The starting design was an antibody Fv modelled against a polymerase beta nucleotidyltransferase domain-containing protein from an unclassified Spirochaetota bacterium, possibly just one domain of it.

Target: MITKNEIKQKLREHSPLLKQYHVRRIGIFGSFVNGMQNEKSDIDLLVDFSDTITLFDYVHLADSITSFMNKNVDLIDVDGIRPVIKDHILNEVEWIEGL

Starting Fv: VH: EVQLVQSGAEVKKPGASVKVSCKASGYDFDDYYIYWVRQAPGQGLEWIGEIFPESGSTNFNEKFKSRATLTVDTSTSTAYLELSSLRSEDTAVYYCARLGSSDYWGQGTLVTVSS VL: DIQMTQSPSSLSASVGDRVTITCKASQNIYIVLAWFQQKPGKAPKGLIRSASELLSGVPSRFSGSGSGTDFTLTISSLQPEDFATYYCQQKFPLSLTFGQGTKVEIK

All structures and effects on binding here are computational predictions, presumably reasonable guesses but not measured results. Numbering runs sequentially along each chain. Binder residues carry VH or VL, and residues without a prefix are the target's.

The Fv sat on a mostly helical surface. VH Tyr32, Tyr33 and Tyr35 of CDR-H1, together with CDR-H2, covered the polar stretch from Thr3 to Glu13. The first two VL loops rested on Pro16 and Leu17, while CDR-L3 lay along Ser64, Ser67, Phe68 and Asn70. Each round altered the best design so far, called the reference.

## Round 1

VH S55T in CDR-H2 was paired with VL Y30D in CDR-L1. The serine had hydrogen-bonded to Glu6, and the tyrosine had packed against Leu17. The pair was strongly disfavored by the calculation, which found no reliable pose. Putting a short, charged side chain beside a leucine may have been costly, but the swaps were not separated.

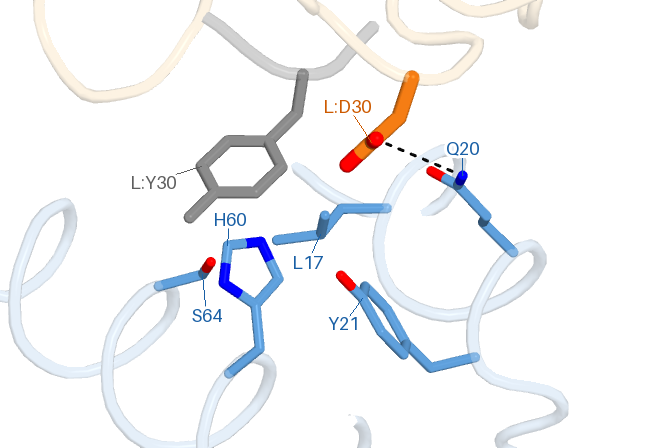
VL Y30D near target Leu17, Gln20, Tyr21, His60 and Ser64, with the old side chain gray, the new one orange and target residues blue. In every panel, a dashed line is a polar contact in that particular model; the discussion ignores those that don't recur across predictions.

## Round 2

VL L94R replaced a CDR-L3 leucine that lay against Phe68 and Asn70. Predicted binding was reduced, and the Fv could not be placed with confidence. A long, charged arginine was probably a poor substitute for compact hydrocarbon next to the phenylalanine ring.

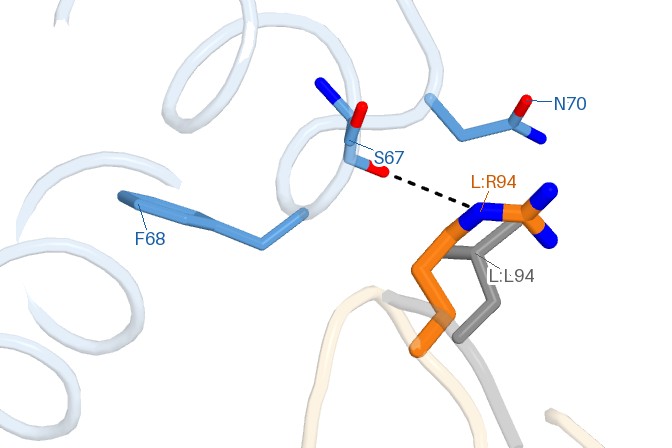
VL L94R with target Ser67, Phe68 and Asn70.

## Round 3

Three swaps came together: VH Y35F, VL Y30L and VL R49T. VH Tyr35 had hydrogen-bonded to Glu13, VL Tyr30 had contacted Leu17, and the framework residue VL Arg49 had grazed Pro16. The set was expected to hurt. Its pose was uncertain, although phenylalanine lacks the hydroxyl needed to bond with Glu13, which offered one possible explanation.

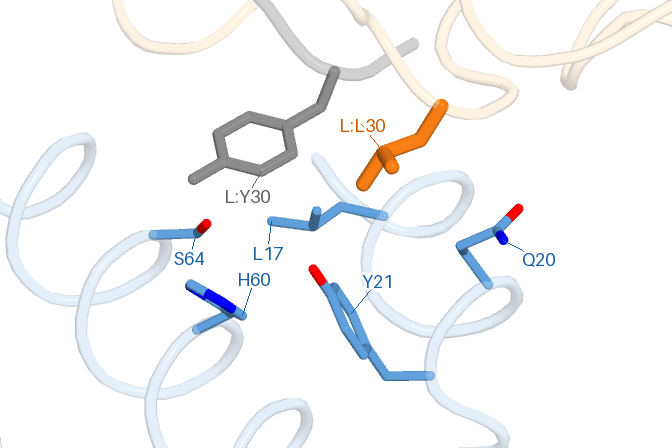
VL Y30L with target Leu17, Gln20, Tyr21, His60 and Ser64.

## Round 4

VH S101Y enlarged a CDR-H3 residue with no steady target contact, while VL L94I moved the branch point of the side chain facing Phe68 and Asn70. The result was a predicted loss. With no dependable pose, crowding by the tyrosine could not be distinguished from a poorer fit of the isoleucine.

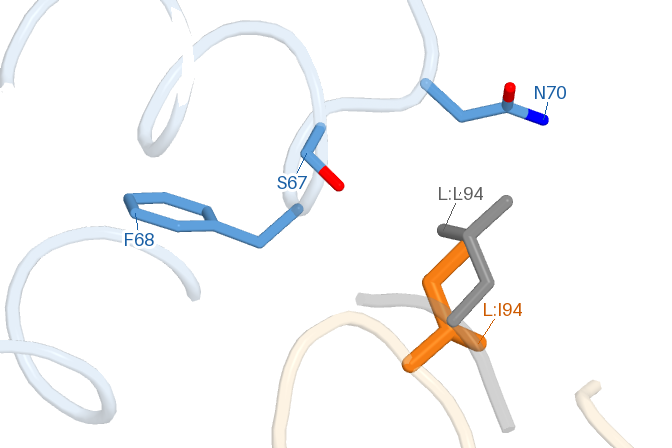
VL L94I with target Ser67, Phe68 and Asn70.

## Round 5

VH Y35R changed the hydrogen-bond partner of Glu13, and VL I31L changed the CDR-L1 residue resting on Pro16. Predicted binding improved, and this design became the reference.

VH Arg35 formed a salt bridge with Glu13, and VL Leu31 reached Gln20 as well as Pro16. VL Phe92 moved from Ser64 onto His14 and Leu17, and VL Pro93 picked up Phe68. The charge pair, the rearranged packing or both could have been responsible.

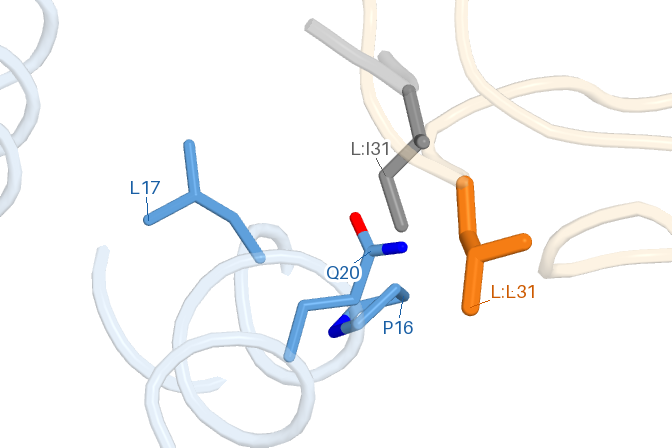
VL I31L with target Pro16, Leu17 and Gln20.

## Round 6

VL P93I removed the CDR-L3 proline that sat against Ser67 and Phe68. The swap was predicted to be deleterious. Isoleucine only brushed Ser67, and VL Phe92 lost His14, although VH Glu50 gained a salt bridge with Lys10. The bulky, branched side chain may have fitted this part of the loop poorly.

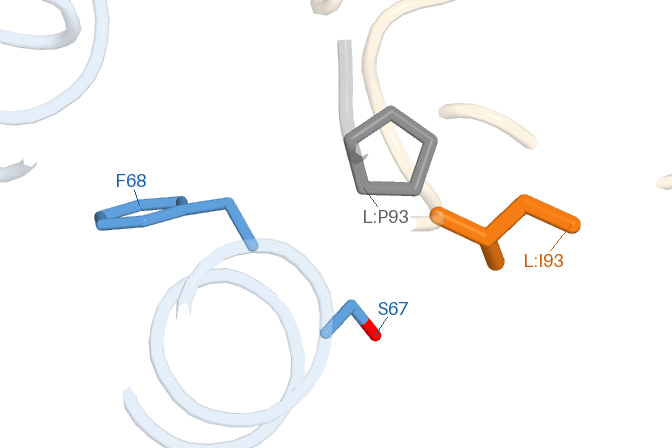
VL P93I with target Ser67 and Phe68.

## Round 7

VH S57W put tryptophan in place of a CDR-H2 serine that hydrogen-bonded to Glu6. This produced a large predicted loss, and no trustworthy pose emerged. The broad, rigid ring presumably could neither fit here nor preserve the polar contact with the glutamate.

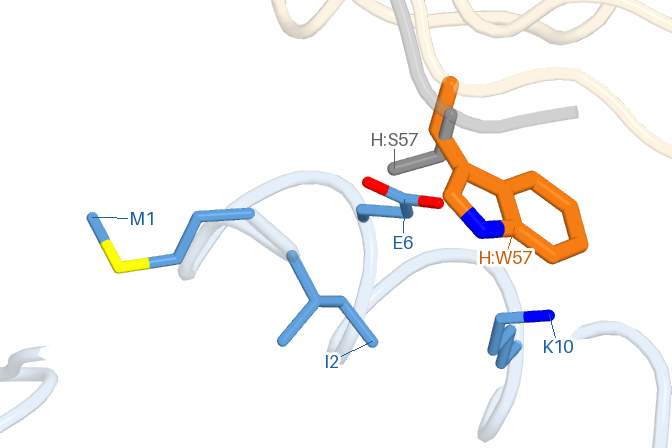
VH S57W with target Met1, Ile2, Glu6 and Lys10.

## Round 8

VH Y33F, VH F52M and VL F92S altered three aromatic residues. VH Tyr33 had hydrogen-bonded to Glu6 and Lys10 while packing on them and Gln9. VH Phe52 had covered Asn5, Glu6 and Gln9, and VL Phe92 had lain against His14 and Leu17.

Predicted binding was sharply reduced, with no settled pose. Removing a bonding hydroxyl and two rings probably stripped away too much, though their individual shares remained unknown.

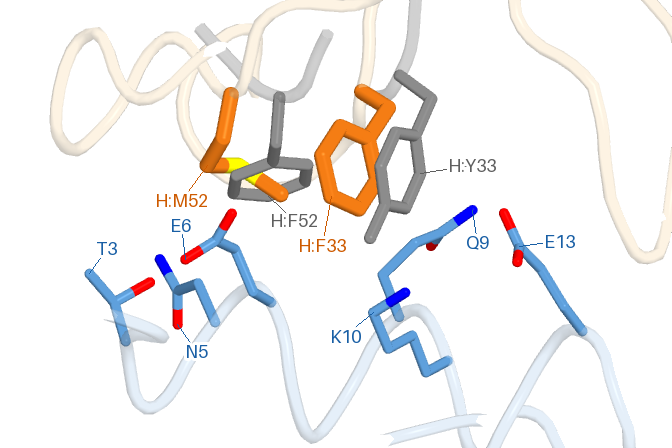
VH Y33F and F52M with target Thr3, Asn5, Glu6, Gln9, Lys10 and Glu13.

## Round 9

VH L99F enlarged a CDR-H3 leucine that only skimmed Glu13. The swap was predicted to be about neutral, so the reference stayed. Phenylalanine made no consistent target contact, suggesting that the extra bulk had nothing to engage.

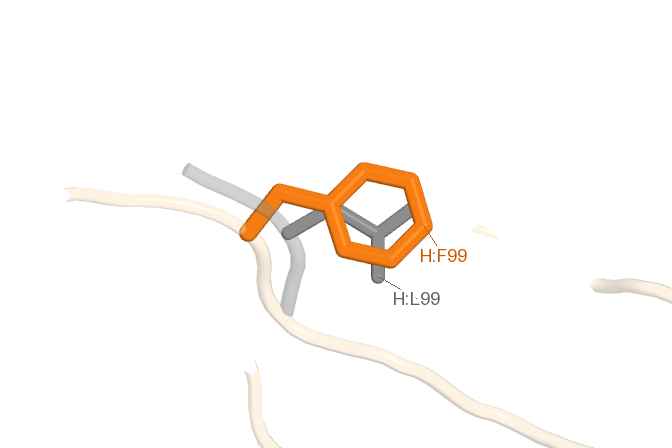
VH L99F, with no target residue near enough to draw.

## Round 10

This round combined VL Y30L, L31Y and P93Q. In the reference, VL Tyr30 packed against Leu17, Gln20 and Tyr21 and hydrogen-bonded to Ser64. VL Leu31 touched Pro16 and Gln20, and VL Pro93 touched Ser67 and Phe68. The calculation strongly disfavored the combination.

VL Leu30 reached only Ser64, VL Tyr31 sat on Leu17 and Tyr21, and VL Gln93 grazed Ser67. Across the interface, VH Tyr33 lost its packing on Glu6 and Gln9 and its bond to Lys10. That lysine paired with VH Glu50 but also came near the positive VH Arg35. The VL swaps seemed to have shifted the whole Fv.

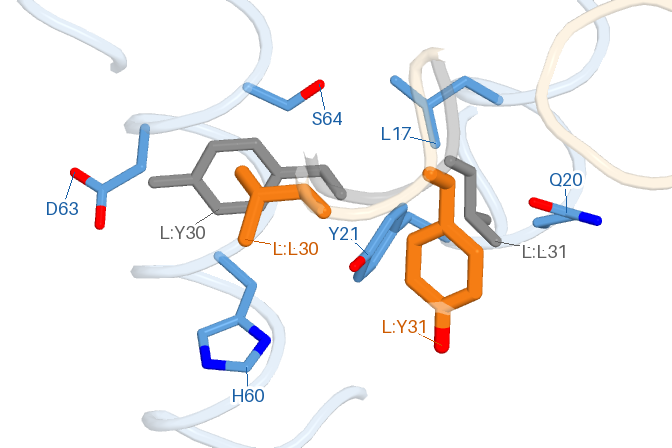
VL Y30L and L31Y with target Leu17, Gln20, Tyr21, His60, Asp63 and Ser64, the old binder overlaid on the new pose.

## Round 11

VH S55A removed a hydroxyl bonded to Glu6. VL L31P and L94P put prolines at the sites contacting Pro16 and Gln20, and Phe68 and Asn70, respectively. Together they were expected to hurt badly.

VH Ala55 made only glancing contacts, VL Pro31 lay on Leu17 and Gln20, and VL Pro94 had no steady partner. VL Phe92 lost His14 and Leu17, and VL Tyr30 lost Tyr21. New packing by VL Val32 on His14 and VL Arg49 on Pro16 apparently did not compensate. Proline restricts the backbone and may have reshaped both loops.

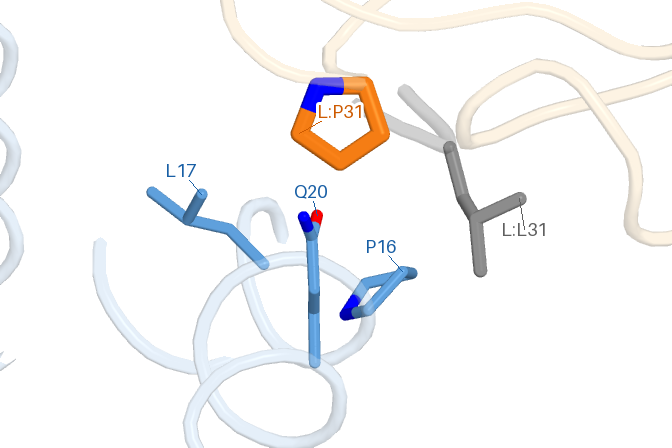
VL L31P with target Pro16, Leu17 and Gln20.

## Round 12

VH S57R returned to the CDR-H2 serine whose hydroxyl bonded to Glu6. The swap was predicted to be beneficial and was carried into the reference.

Arginine formed a salt bridge with Glu6 and packed along it, Met1 and Ile2, while VH Ser55 gave up its own bond to Glu6. Unlike tryptophan, arginine is flexible and positively charged, which probably let it follow the target's N-terminus and still satisfy the glutamate.

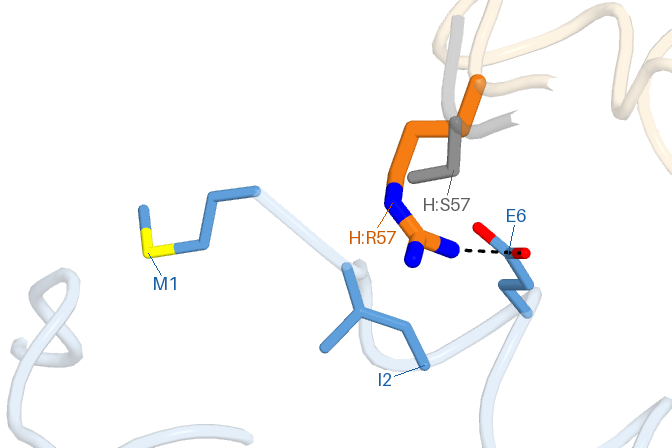
VH S57R with target Met1, Ile2 and Glu6.

## Round 13

VH F52R and E54N changed two CDR-H2 residues. The phenylalanine had covered Asn5, Glu6 and Gln9, and the glutamate had packed on and hydrogen-bonded to Thr3 and Asn5. A large predicted loss followed, and the placement became unreliable. An arginine near Glu6 was evidently not enough in itself. Losing the flat ring, the carboxylate or both may have been the cause.

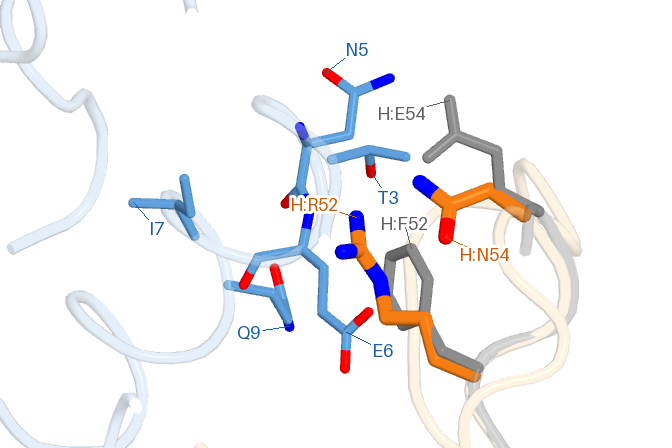
VH F52R and E54N overlaid on the earlier design's pose, with target Thr3, Asn5, Glu6, Ile7 and Gln9.

## Round 14

VH S55T was tried with VL P93S. The serine now only brushed Met1, Thr3 and Glu6, while the proline still packed on Ser67 and Phe68. The calculation favored the pair, which entered the reference.

Neither new side chain did more than graze the target. Elsewhere, VH Glu50 formed a salt bridge with Lys10, which also approached VH Arg35, and VL Tyr30 left Leu17 and hydrogen-bonded to Asp63. VH Glu54 lost Thr3. The benefit may have been indirect, with small serine allowing an adjustment that isoleucine had not. The Lys10 bridge could not explain it alone, having also appeared in rounds 6 and 10.

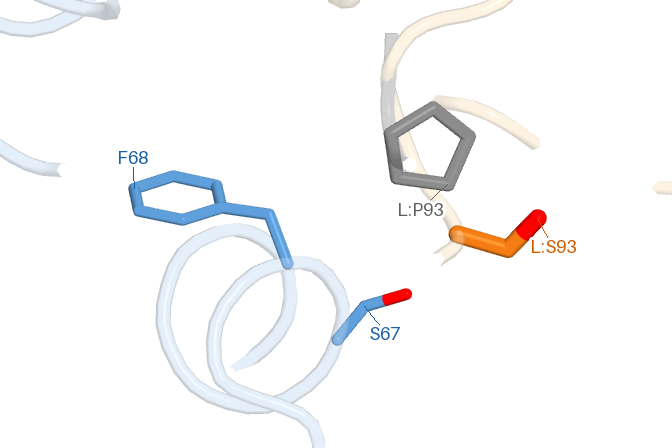
VL P93S with target Ser67 and Phe68.

## Round 15

The swaps were VH L99P, VL Y30D and VL L94I. VH Leu99 had skimmed Glu13, VL Tyr30 had packed on His60 and Asp63 and bonded to the latter, and VL Leu94 had touched Asn70. Predicted binding fell steeply, and no credible pose remained. An aspartate facing Asp63 could have replaced a hydrogen bond with repulsion, though the other swaps may have contributed.

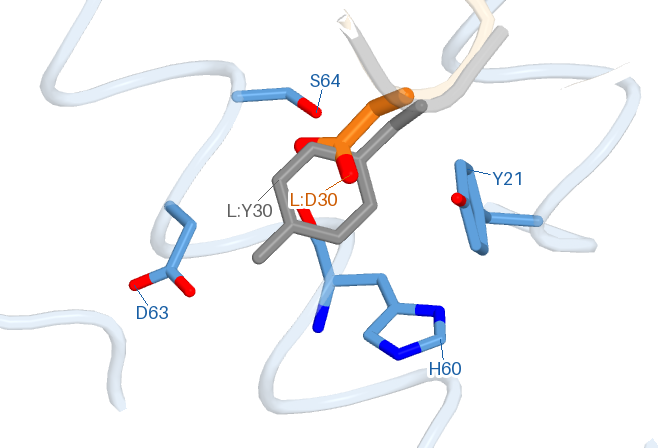
VL Y30D overlaid on the earlier design's pose, with target Tyr21, His60, Asp63 and Ser64.

## Round 16

VH R35Y, VH T55D and VL K91L were made together. VH Arg35 had paired with Glu13 but lay near the like-charged Lys10. VH Thr55 had brushed Thr3 and Glu6, and VL Lys91 in CDR-L3 had a backbone hydrogen bond with His14. The outcome was a predicted gain, and all three joined the reference.

The restored VH Tyr35 both bonded to and packed on Glu13. VH Asp55 bonded to Thr3 and packed on Glu6 despite their shared charge, while VL Leu91 lightly touched His14 and Phe68. Relieving repulsion near Lys10 and engaging Thr3 were plausible contributors, but neither was isolated.

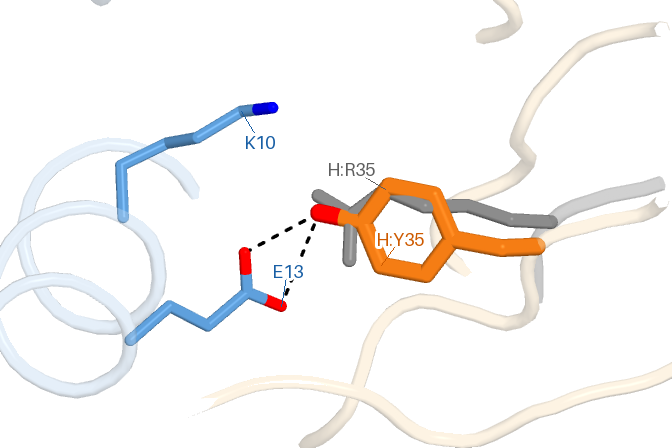
VH R35Y with target Lys10 and Glu13.

## Round 17

VH D55T, VH L99P and VL L94T replaced the aspartate bonded to Thr3, the leucine skimming Glu13 and the leucine against Asn70. The set was predicted to be deleterious, leaving the reference in place.

Both threonines made only faint contacts. VH Pro99 packed on Glu13 and VL Arg49 bonded to that residue's backbone. However, VH Tyr35 lost its packing on Glu13, VH Arg57 its bond to the Met1 backbone, and VH Ser101 its contact with Pro16. These scattered losses probably outweighed the additions.

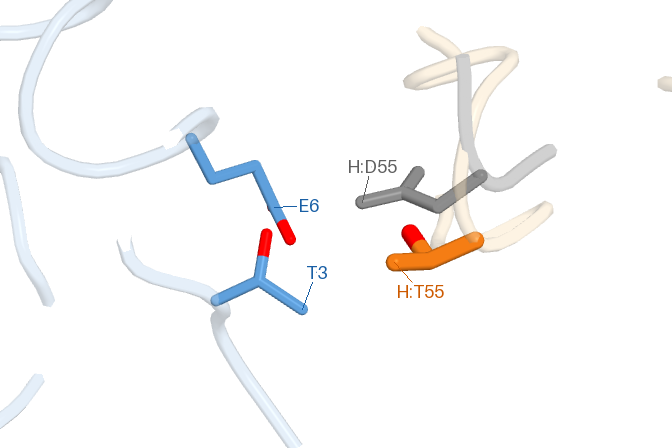
VH D55T with target Thr3 and Glu6.

## The resulting design

The best design came from round 16. It differed from the start by VH S55D and S57R and VL I31L, K91L and P93S. Its predicted binding was greatly improved, and its interface was modelled with confidence.

Final Fv: VH: EVQLVQSGAEVKKPGASVKVSCKASGYDFDDYYIYWVRQAPGQGLEWIGEIFPEDGRTNFNEKFKSRATLTVDTSTSTAYLELSSLRSEDTAVYYCARLGSSDYWGQGTLVTVSS VL: DIQMTQSPSSLSASVGDRVTITCKASQNIYLVLAWFQQKPGKAPKGLIRSASELLSGVPSRFSGSGSGTDFTLTISSLQPEDFATYYCQQLFSLSLTFGQGTKVEIK

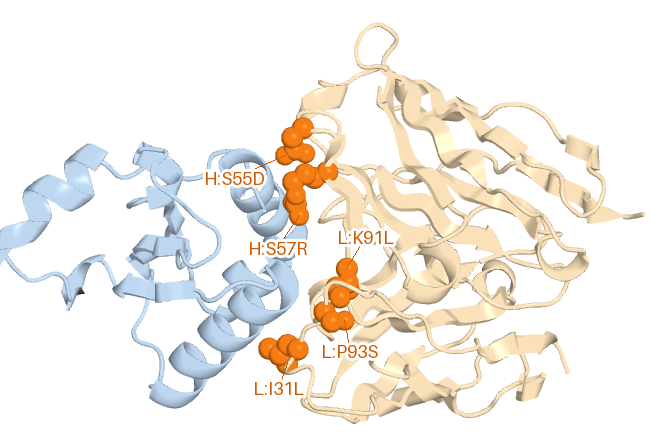
The whole final complex, with the target pale blue, the binder pale orange and side chains that differ from the start as orange spheres.

## What the predictions favored

At the target's N-terminal end, the predictions favored aromatic packing combined with polar partners. VH Tyr32, Tyr33 and Phe52 lay over the helix from Asn5 to Lys10. VH Tyr33 bonded to Glu6, VH Glu54 to Asn5 and VH Asp55 to Thr3, while VH Glu50 paired with Lys10. The clearest single gain was a long, flexible, positive side chain at VH 57, facing Glu6 and Met1. Glu13 appeared to want a hydrogen-bond donor at VH 35, with neutral tyrosine avoiding repulsion from Lys10.

On the VL side, the favored design placed VL Leu31 on target Tyr21, and VL Val32, Arg49 and Ser50 over Pro16 and Leu17. VL Glu53 paired with Lys19, and VL Ser52 bonded to Gln20. VL Tyr30 offered a ring and hydroxyl to His60 and Asp63, VL Phe92 lay along Ser64 and Ser67, and VL Leu94 covered Asn70, with a small serine at VL 93.

The predictions argued directly against tryptophan at VH 57, isoleucine at VL 93 and arginine at VL 94, and phenylalanine at VH 99 added nothing. Every variant that replaced VH Tyr33, VH Phe52, VL Tyr30 or VL Phe92, or introduced a loop proline, was also disfavored, although those swaps were only tested alongside others.